Scientist: The target is ribosome-binding factor A from unclassified Gammaproteobacteria, possibly just one domain: MPNESNRGDKVAVLIAREIAVLIQQDLRDPRLGLITISDVKVSRDLSFADVYFTVLPLEKSEEAEQVLGGAAGFLRKELSRKISLRITPKLRFHYDETIDRGARLSQAIDKAMASDVRNECSG

The starting design is a 75-residue minibinder: NPELKRRRKLLTQIRNRLIERIYFLMAEKGASEEEVIKFAEKAVIGVHEEFGIPLDLLRRAAKEALDYVLRHFSQ

This is the structural model for those sequences.
């Protein structure tokens, strides 16, 4: 159904925006490291959301997956309060093993580490 | 709308790359808050010049990345 697919995309965007903040600010588990959300995919019937994440430092990936898995119910409850949905999807957390980040994007950002910003006052 | 979805995905990738680099600068190189703010602005300008993404969108993504990493280290 086209409407279900479009709704799933909108729910995925909402979850992607809110879940990282909930993890950092409401869950606040010191074992986690810094979680970033790579993608969220919501099932067609809106019953599940697959949340793909990375963690820094990278060696915390296994522990973060365990902690997030155990906290899924808590996070779902907090998410339901932030998003206006009748039924909030159940959360499943997956460590994102992909490292394809786009070479041009990485290069543009990495140049900032090596280059000086030429500030032109009032010009 | 596939073009809006592609731009959202690119902005997410930008934010996540900024998070990684800001984290690296603070955790590995001992960078101060002021130094990572300066880095983020340079990165925003570079990405704007390379990809043409409006600066207001890039600055929003950079602010999100900065706030997120700085909160992580401030606990």
């Amino acid at each position: 159904m086209p409407n279900e697919s479009n709704r799933g995309d909108k729910v995925a965007v909402l979850i992607a925006r809110e879940i990282a903040v909930l993890i950092q600010q409401d869950l606040r588990d010191p074992r986690l490291g810094l979680i970033t959300i790579s993608d969220v995919k919501v099932s067609r019937d809106l019953s599940f959301a697959d949340v793909y994440f990375t963690v820094l430092p990278l060696e915390k990936s296994e522990e973060a997956e365990q902690v997030l898995g155990g906290a899924a119910g808590f996070l779902r409850k907090e998410l339901s309060r932030k998003i206006s949905l009748r039924i909030t999807p159940k959360l499943r957390f997956h460590y994102d093993e992909t490292i394809d980040r786009g070479a041009r994007l990485s290069q543009a950002i990495d140049k900032a580490m090596a280059s000086d910003v030429r500030n032109e006052c009032s010009g | 709308n596939p073009e809006l979805k592609r731009r959202r995905k690119l902005l997410t990738q930008i934010r996540n790359r900024l998070i990684e680099r800001i984290y690296f600068l603070m955790a590995e190189k001992g960078a101060s808050e002021e130094e990572v703010i300066k880095f983020a602005e340079k990165a925003v300008i570079g990405v704007h010049e390379e990809f043409g993404i409006p600066l207001d969108l890039l600055r929003r993504a950079a602010k999100e990345a900065l706030d997120y990493v700085l909160r992580h280290f401030s606990q």

How does it sit?

Colleague: All structures and binding outcomes here come from computation, not measurement. Binder helices 1 and 2 gather around a target helix bearing Leu105, Ile109 and Met113. Helix 1 also hydrogen-bonds to the backbone of target Ile37 and reaches Leu34 and Leu56, while helix 3 covers target Gln24, Gly33 and Leu34. Each variant is built from, and compared with, the best design so far, the parent.

Scientist: Binder Tyr23 rests against target Leu34 and Leu56, and Val47 against target Leu105 and Ile109. I only have budget for variants that improve binding. Does Tyr23 to Leu with Val47 to Phe qualify?

Colleague: It doesn't; predicted binding goes down. No reliable pose emerges, so neither change can be singled out.

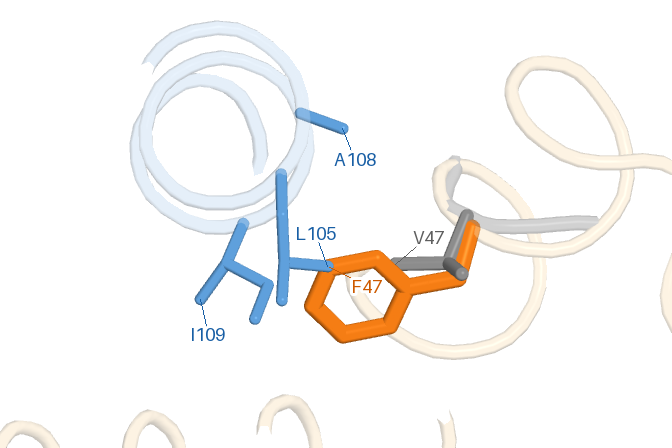
Val47 to Phe, overlaid on the parent's pose, with the old side chain gray, the new orange, and target Leu105, Ala108 and Ile109 blue. Throughout, dashed lines are the polar contacts of just the one model drawn; only those that persist from model to model count as bonds in the text.

Scientist: Binder Gln13 grazes target Leu105, Glu20 meets target Leu56, and Phe39 covers target Ile109, Ala112 and Met113. What's the verdict on Gln13 to His, Glu20 to Tyr and Phe39 to Met together?

Colleague: Unfavorable: weaker predicted binding. The binder's placement is too uncertain to show why.

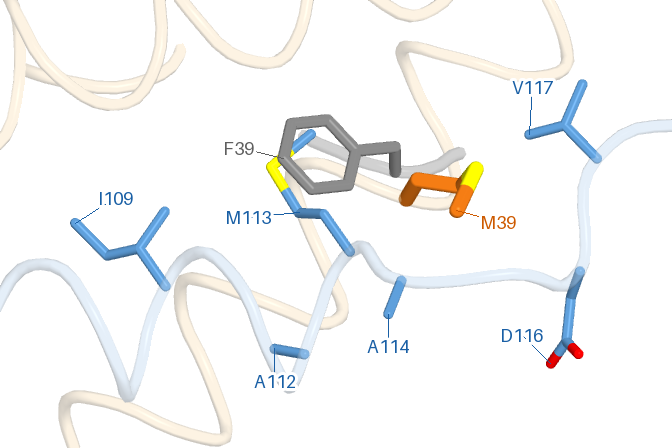
Phe39 to Met beside target Ile109, Ala112 and Met113.

Scientist: Binder Arg17 hydrogen-bonds to target Ser106 and touches Ile109. Binder Lys42 meets target Ala112 and pairs with Asp116; binder His72 lies on target Gly33 and Leu34. Would dropping the combination of Arg17 to Tyr, Lys42 to Arg and His72 to Phe mean missing a better binder?

Colleague: Yes, keep it; predicted binding is far better, making this the parent. Tyr17 spreads across target Arg101, Ser106 and Ile109 and hydrogen-bonds to Asp110, which loses its salt bridge to binder Arg21. Arg42 bonds to target Ala112's backbone, and Phe72 keeps histidine's partners. The new rings plausibly bury more surface, though credit belongs to the trio.

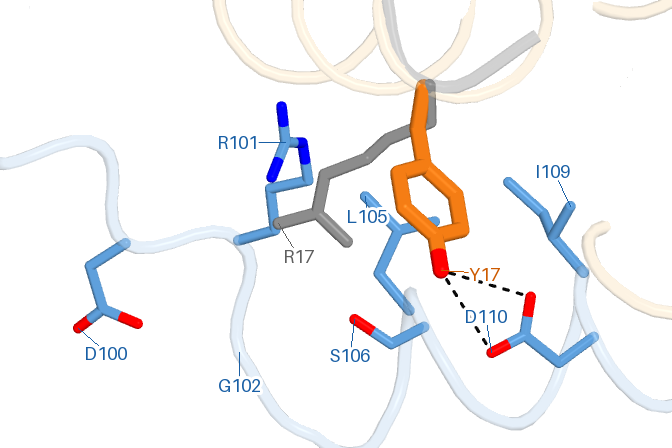
Arg17 to Tyr among target Arg101, Ser106, Ile109 and Asp110.

Scientist: Binder Phe51 leans on target Arg104 and Leu105. Should I prioritize Phe51 to Met?

Colleague: No particular reason; computed binding is about unchanged, and the parent stays. Met51 retains only target Leu105, suggesting the ring's contact with Arg104 adds little.

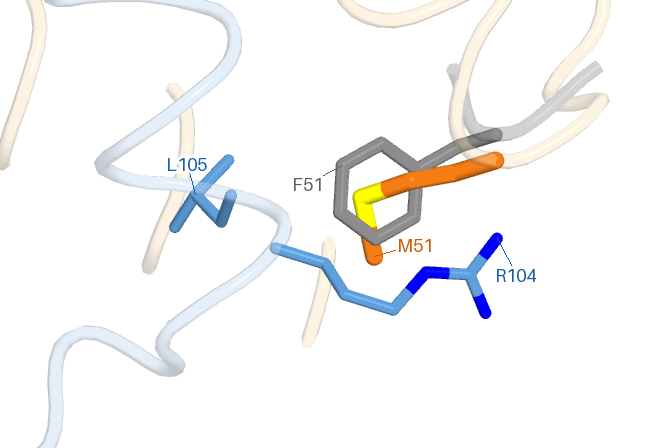
Phe51 to Met beside target Arg104 and Leu105.

Scientist: Binder Val36 has no lasting target contact, and Gly46 just brushes target Ala108. Is the effect of Val36 to Leu with Gly46 to Asn positive, negative, or null?

Colleague: Positive for predicted affinity, so both carry forward. Asn46 settles against target Ala108 and hydrogen-bonds to its backbone. That may explain the gain, although Leu36, still off the interface, could help the binder's own packing.

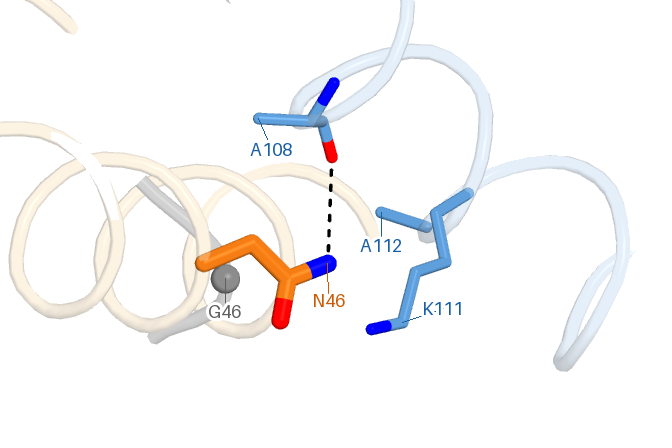
Gly46 to Asn near target Ala108, Lys111 and Ala112.

Scientist: Binder Tyr23 contacts target Leu34 and Leu56, while Ala27 has no regular target partner. Does Tyr23 to Arg with Ala27 to Glu qualify for my budget?

Colleague: It doesn't; modelled binding drops sharply, with no dependable pose. Added charges may suit those leucines poorly.

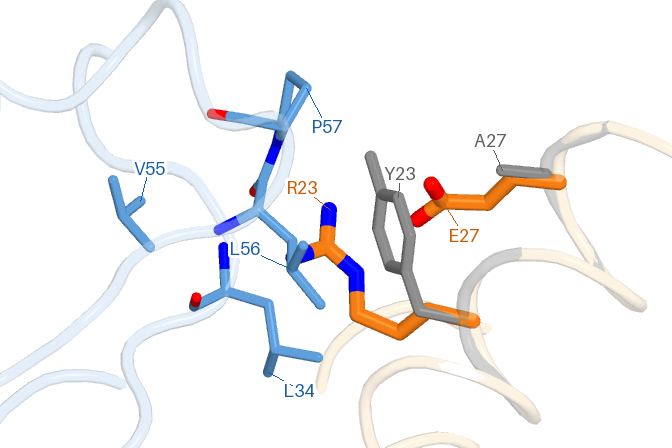
Tyr23 to Arg and Ala27 to Glu, overlaid on the parent's pose near target Leu34, Leu56 and Pro57.

Scientist: Binder Tyr17 spans target Arg101, Ser106, Ile109 and Asp110. What's the binding verdict on Tyr17 to Glu?

Colleague: Unfavorable: weaker predicted binding. Glu17 touches target Arg101, Leu105 and Ile109 and hydrogen-bonds to Ser106 instead of Asp110. Binder Arg21 regains its salt bridge, but binder Ala43 and Val47 lose target Ile109. The ring probably supports packing beyond its own site.

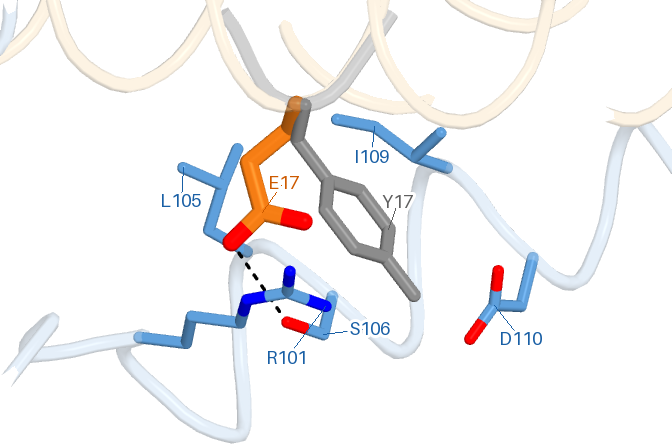
Tyr17 to Glu among target Arg101, Ser106, Ile109 and Asp110.

Scientist: I'm tempted to drop Tyr23 to Arg alone, which replaces the ring on target Leu34 and Leu56. Would I miss a better binder?

Colleague: No, drop it; expected binding declines steeply, without a trustworthy pose. Arginine does this without Glu27, perhaps because burying charge against leucines is costly.

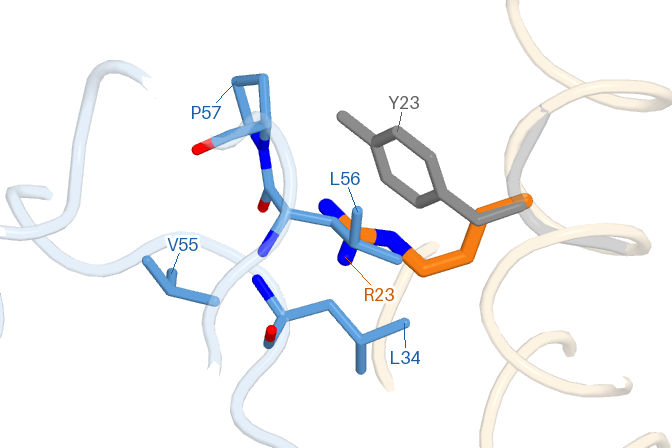
Tyr23 to Arg, overlaid on the parent's pose near target Leu34 and Leu56.

Scientist: Should I prioritize Tyr23 to Gln, putting a neutral side chain by those same target leucines?

Colleague: No, deprioritize it; predicted binding falls a long way, and placement is again uncertain. Charge can't be the whole explanation. Since leucine also fared worse here, albeit alongside another change, the site probably prefers a broad aromatic ring.

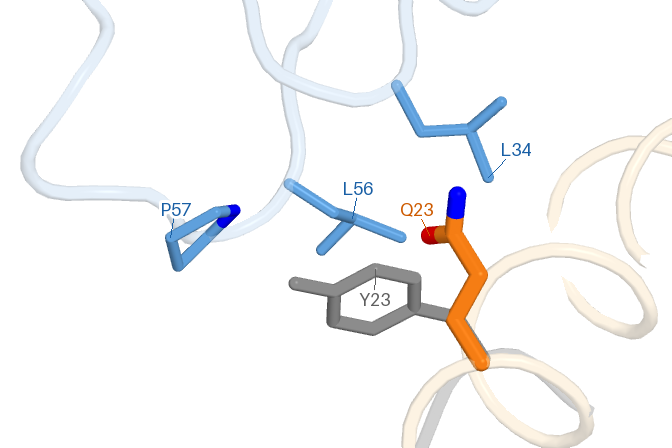
Tyr23 to Gln, overlaid on the parent's pose near target Leu34, Leu56 and Pro57.

Scientist: Binder Tyr17 bonds to target Asp110, Asn46 bonds to target Ala108, and Phe72 covers target Gly33 and Leu34. Is combining Tyr17 to Arg, Asn46 to Gly and Phe72 to His positive, negative, or null?

Colleague: Strongly negative in the prediction, with no convincing pose. Restoring these starting residues suggests their replacements matter collectively, without showing each one's share.

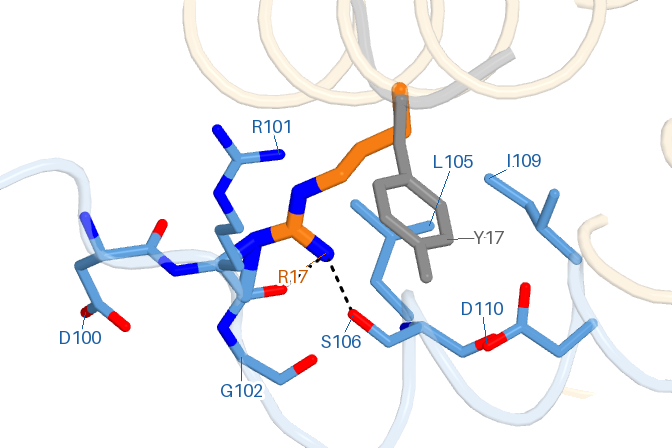
Tyr17 to Arg among target Arg101, Ser106, Ile109 and Asp110.

Scientist: The parent's Tyr17 and Asn46 make those same hydrogen bonds, while its Lys38 has no stable target contact. Does Tyr17 to Leu with Lys38 to Arg and Asn46 to Trp earn a place in my budget?

Colleague: It doesn't; computed binding goes down. Leu17 touches target Arg101, Leu105 and Ile109, Trp46 covers target Ala108, Lys111 and Ala112, and Arg38 stays unengaged. Both hydrogen bonds disappear, and hydrophobic contact apparently doesn't compensate.

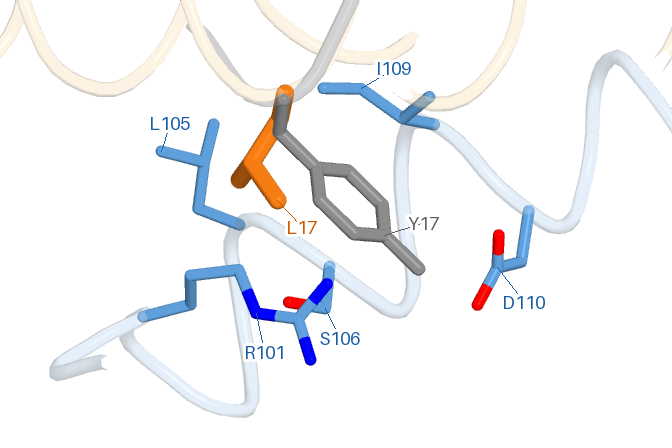
Tyr17 to Leu beside target Arg101, Leu105 and Ile109.

Scientist: Binder Ile14, in helix 1, presses on target Leu105. What's the verdict on Ile14 to Thr?

Colleague: Favorable: stronger predicted binding, and a new parent. Thr14 only skims target Leu105 and Ile109, so the contacts don't explain it. A smaller side chain might let its neighbors settle better.

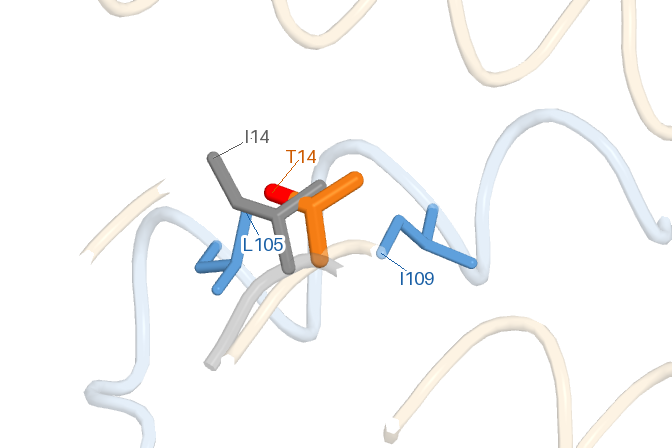
Ile14 to Thr beside target Leu105 and Ile109.

Scientist: Binder Ile19 touches target Leu34, and Ile53, in a binder loop, has no steady partner. Binder Tyr68 meets target Gln24, Leu34 and Ile35, bonding to Ile35's backbone. Would skipping Ile19 to Val with Ile53 to Val and Tyr68 to Met cost me a better binder?

Colleague: Yes, keep it; it's predicted to bind better, and all three carry forward. Val19 contacts target Leu34 and Thr36, Val53 remains unengaged, and Met68 makes only glancing contacts, losing the hydrogen bond. Binder Leu10 now reaches target Leu105. The overall fit may improve, but no change is isolated.

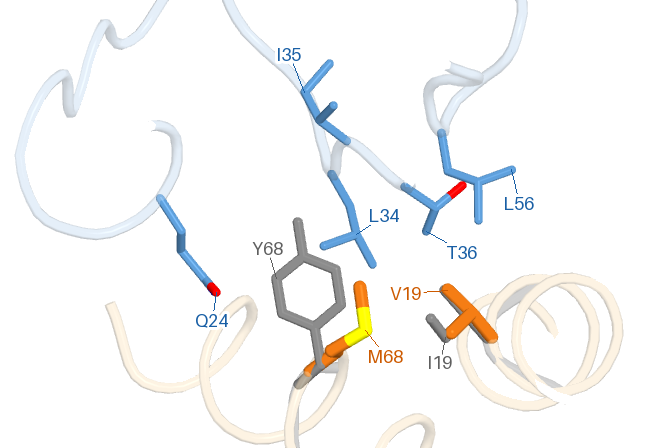
Tyr68 to Met and Ile19 to Val near target Gln24, Leu34, Ile35 and Thr36.

Scientist: Binder Arg7 in helix 1 and Asp56 in helix 3 lack consistent target contacts. Should I prioritize Arg7 to Met with Asp56 to Ser?

Colleague: No particular reason; modelled binding is about the same, so the parent stands. Neither new residue engages the target, which probably explains it, though binder Arg42 gains a hydrogen bond to target Ser115.

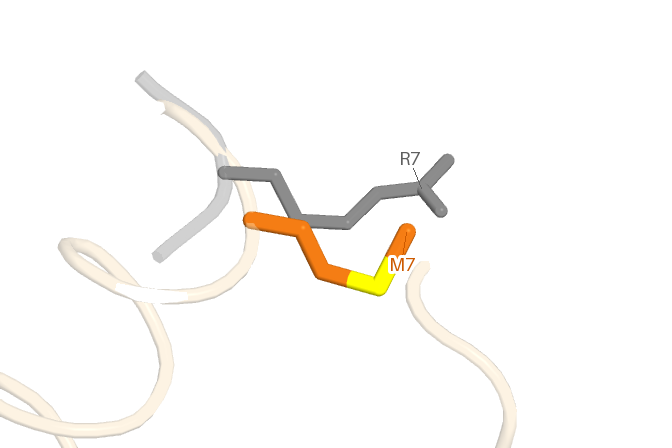
Arg7 to Met, with no target residue close enough to draw.

Scientist: Binder Glu20 rests on target Leu56 and forms a salt bridge with target Arg101. Is the effect of Glu20 to Lys positive, negative, or null?

Colleague: Negative for predicted affinity, by a wide margin. Lys20 hardly reaches Leu56, and the bridge is gone. Binder Tyr17 also loses target Arg101, and binder Gln13 its bond to target Asp100's backbone. Reversing the charge beside an arginine likely unsettles the whole cluster.

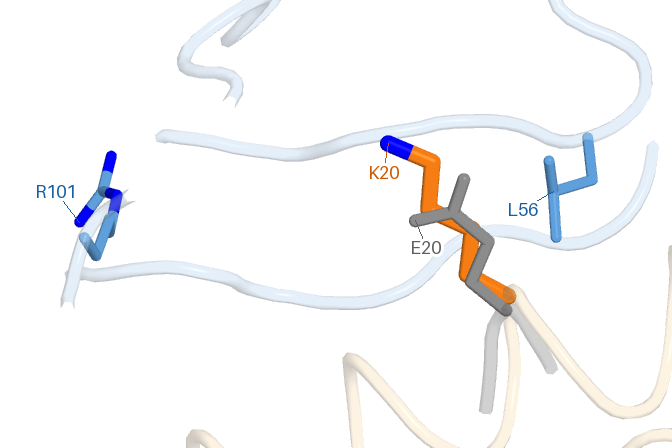
Glu20 to Lys beside target Leu56 and Arg101.

Scientist: Binder Thr12 lightly brushes the target strand at Ile37 and Ser38. Does Thr12 to Trp qualify for my budget?

Colleague: It doesn't; expected binding goes down. Yet Trp12 lies against target Ala16, Ile37 and Ser38, with hydrogen bonds to the latter two's backbone. The contacts don't explain the loss; accommodating the bulk may carry a cost.

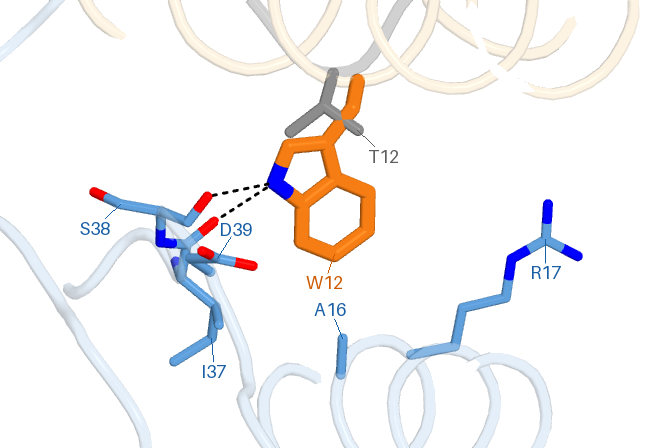
Thr12 to Trp near target Ala16, Ile37 and Ser38.

Scientist: Binder Phe72, in helix 3, sits over target Gly33 and Leu34. What's the verdict on Phe72 to Leu?

Colleague: Unfavorable: much weaker predicted binding. Leu72 holds no lasting contact, and binder Lys5 loses its salt bridge to target Asp9. Glycine leaves the backbone exposed, and a flat ring probably covers it better than a branched chain.

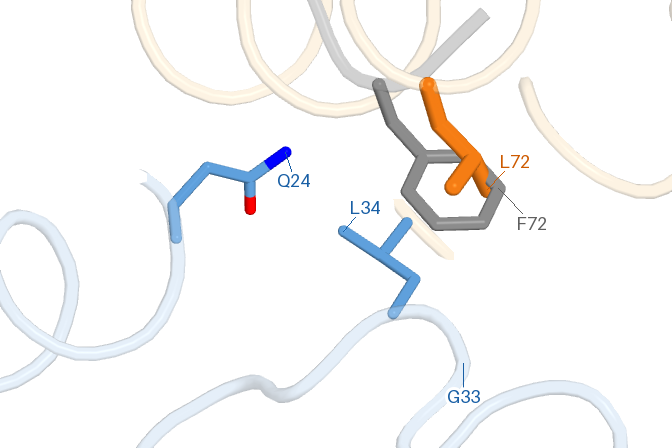
Phe72 to Leu near target Gln24, Gly33 and Leu34.

Scientist: Binder Thr14 skims target Leu105 and Ile109, while Tyr17 and Asn46 bond to target Asp110 and Ala108, respectively. Is combining Thr14 to Ile, Tyr17 to Arg and Asn46 to Gly positive, negative, or null?

Colleague: Heavily negative, as computed. All three resume their starting contacts, giving up both bonds. Binder Arg21 regains target Asp110, but binder Leu10, Gln13 and Glu20 lose their links to target Leu105, Asp100 and Arg101. Retaining Phe72 apparently can't offset that.

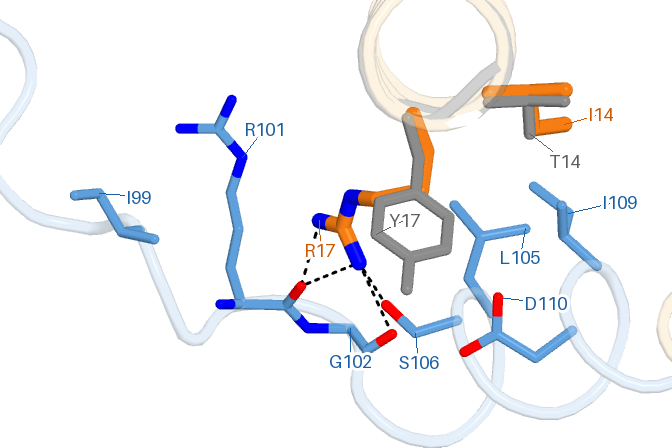
Tyr17 to Arg and Thr14 to Ile among target Arg101, Leu105, Ile109 and Asp110.

Scientist: Which design comes out best overall?

Colleague: The one carrying Thr14, Tyr17, Val19, Leu36, Arg42, Asn46, Val53, Met68 and Phe72. It has a confidently modelled interface and is predicted to bind far better than the start: NPELKRRRKLLTQTRNYLVERIYFLMAEKGASEEELIKFAERAVINVHEEFGVPLDLLRRAAKEALDMVLRFFSQ

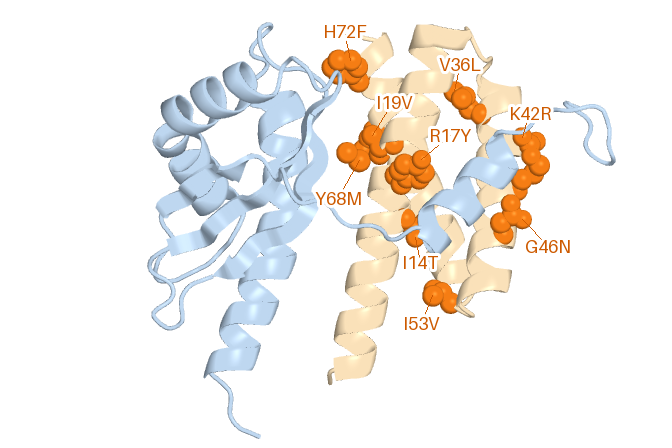
The final complex, with the target pale blue, the binder pale orange, and side chains differing from the start as orange spheres.

Scientist: So what does this target want from a binder?

Colleague: The predictions favor hydrophobic cover for target Leu105, Ile109 and Met113, supplied by binder residues including Leu10, Leu18, Phe24, Phe39 and Val47. They favor aromatic rings at three binder positions: Tyr17 along that target helix, Tyr23 against target Leu56, and Phe72 over target Gly33 and Leu34.

Around these, they favor an acidic binder residue 20 facing target Arg101, and threonine over isoleucine at 14. Binder Arg15, Asn16, Arg42 and Asn46 hydrogen-bond to the target's backbone, though their individual worth is untested. Binder positions 7, 51 and 56 appear tolerant of the changes tried.

The predictions argue against arginine or glutamine at binder position 23, glutamate at 17, lysine at 20, leucine at 72 and tryptophan at 12, where extra contacts still come with weaker modelled binding.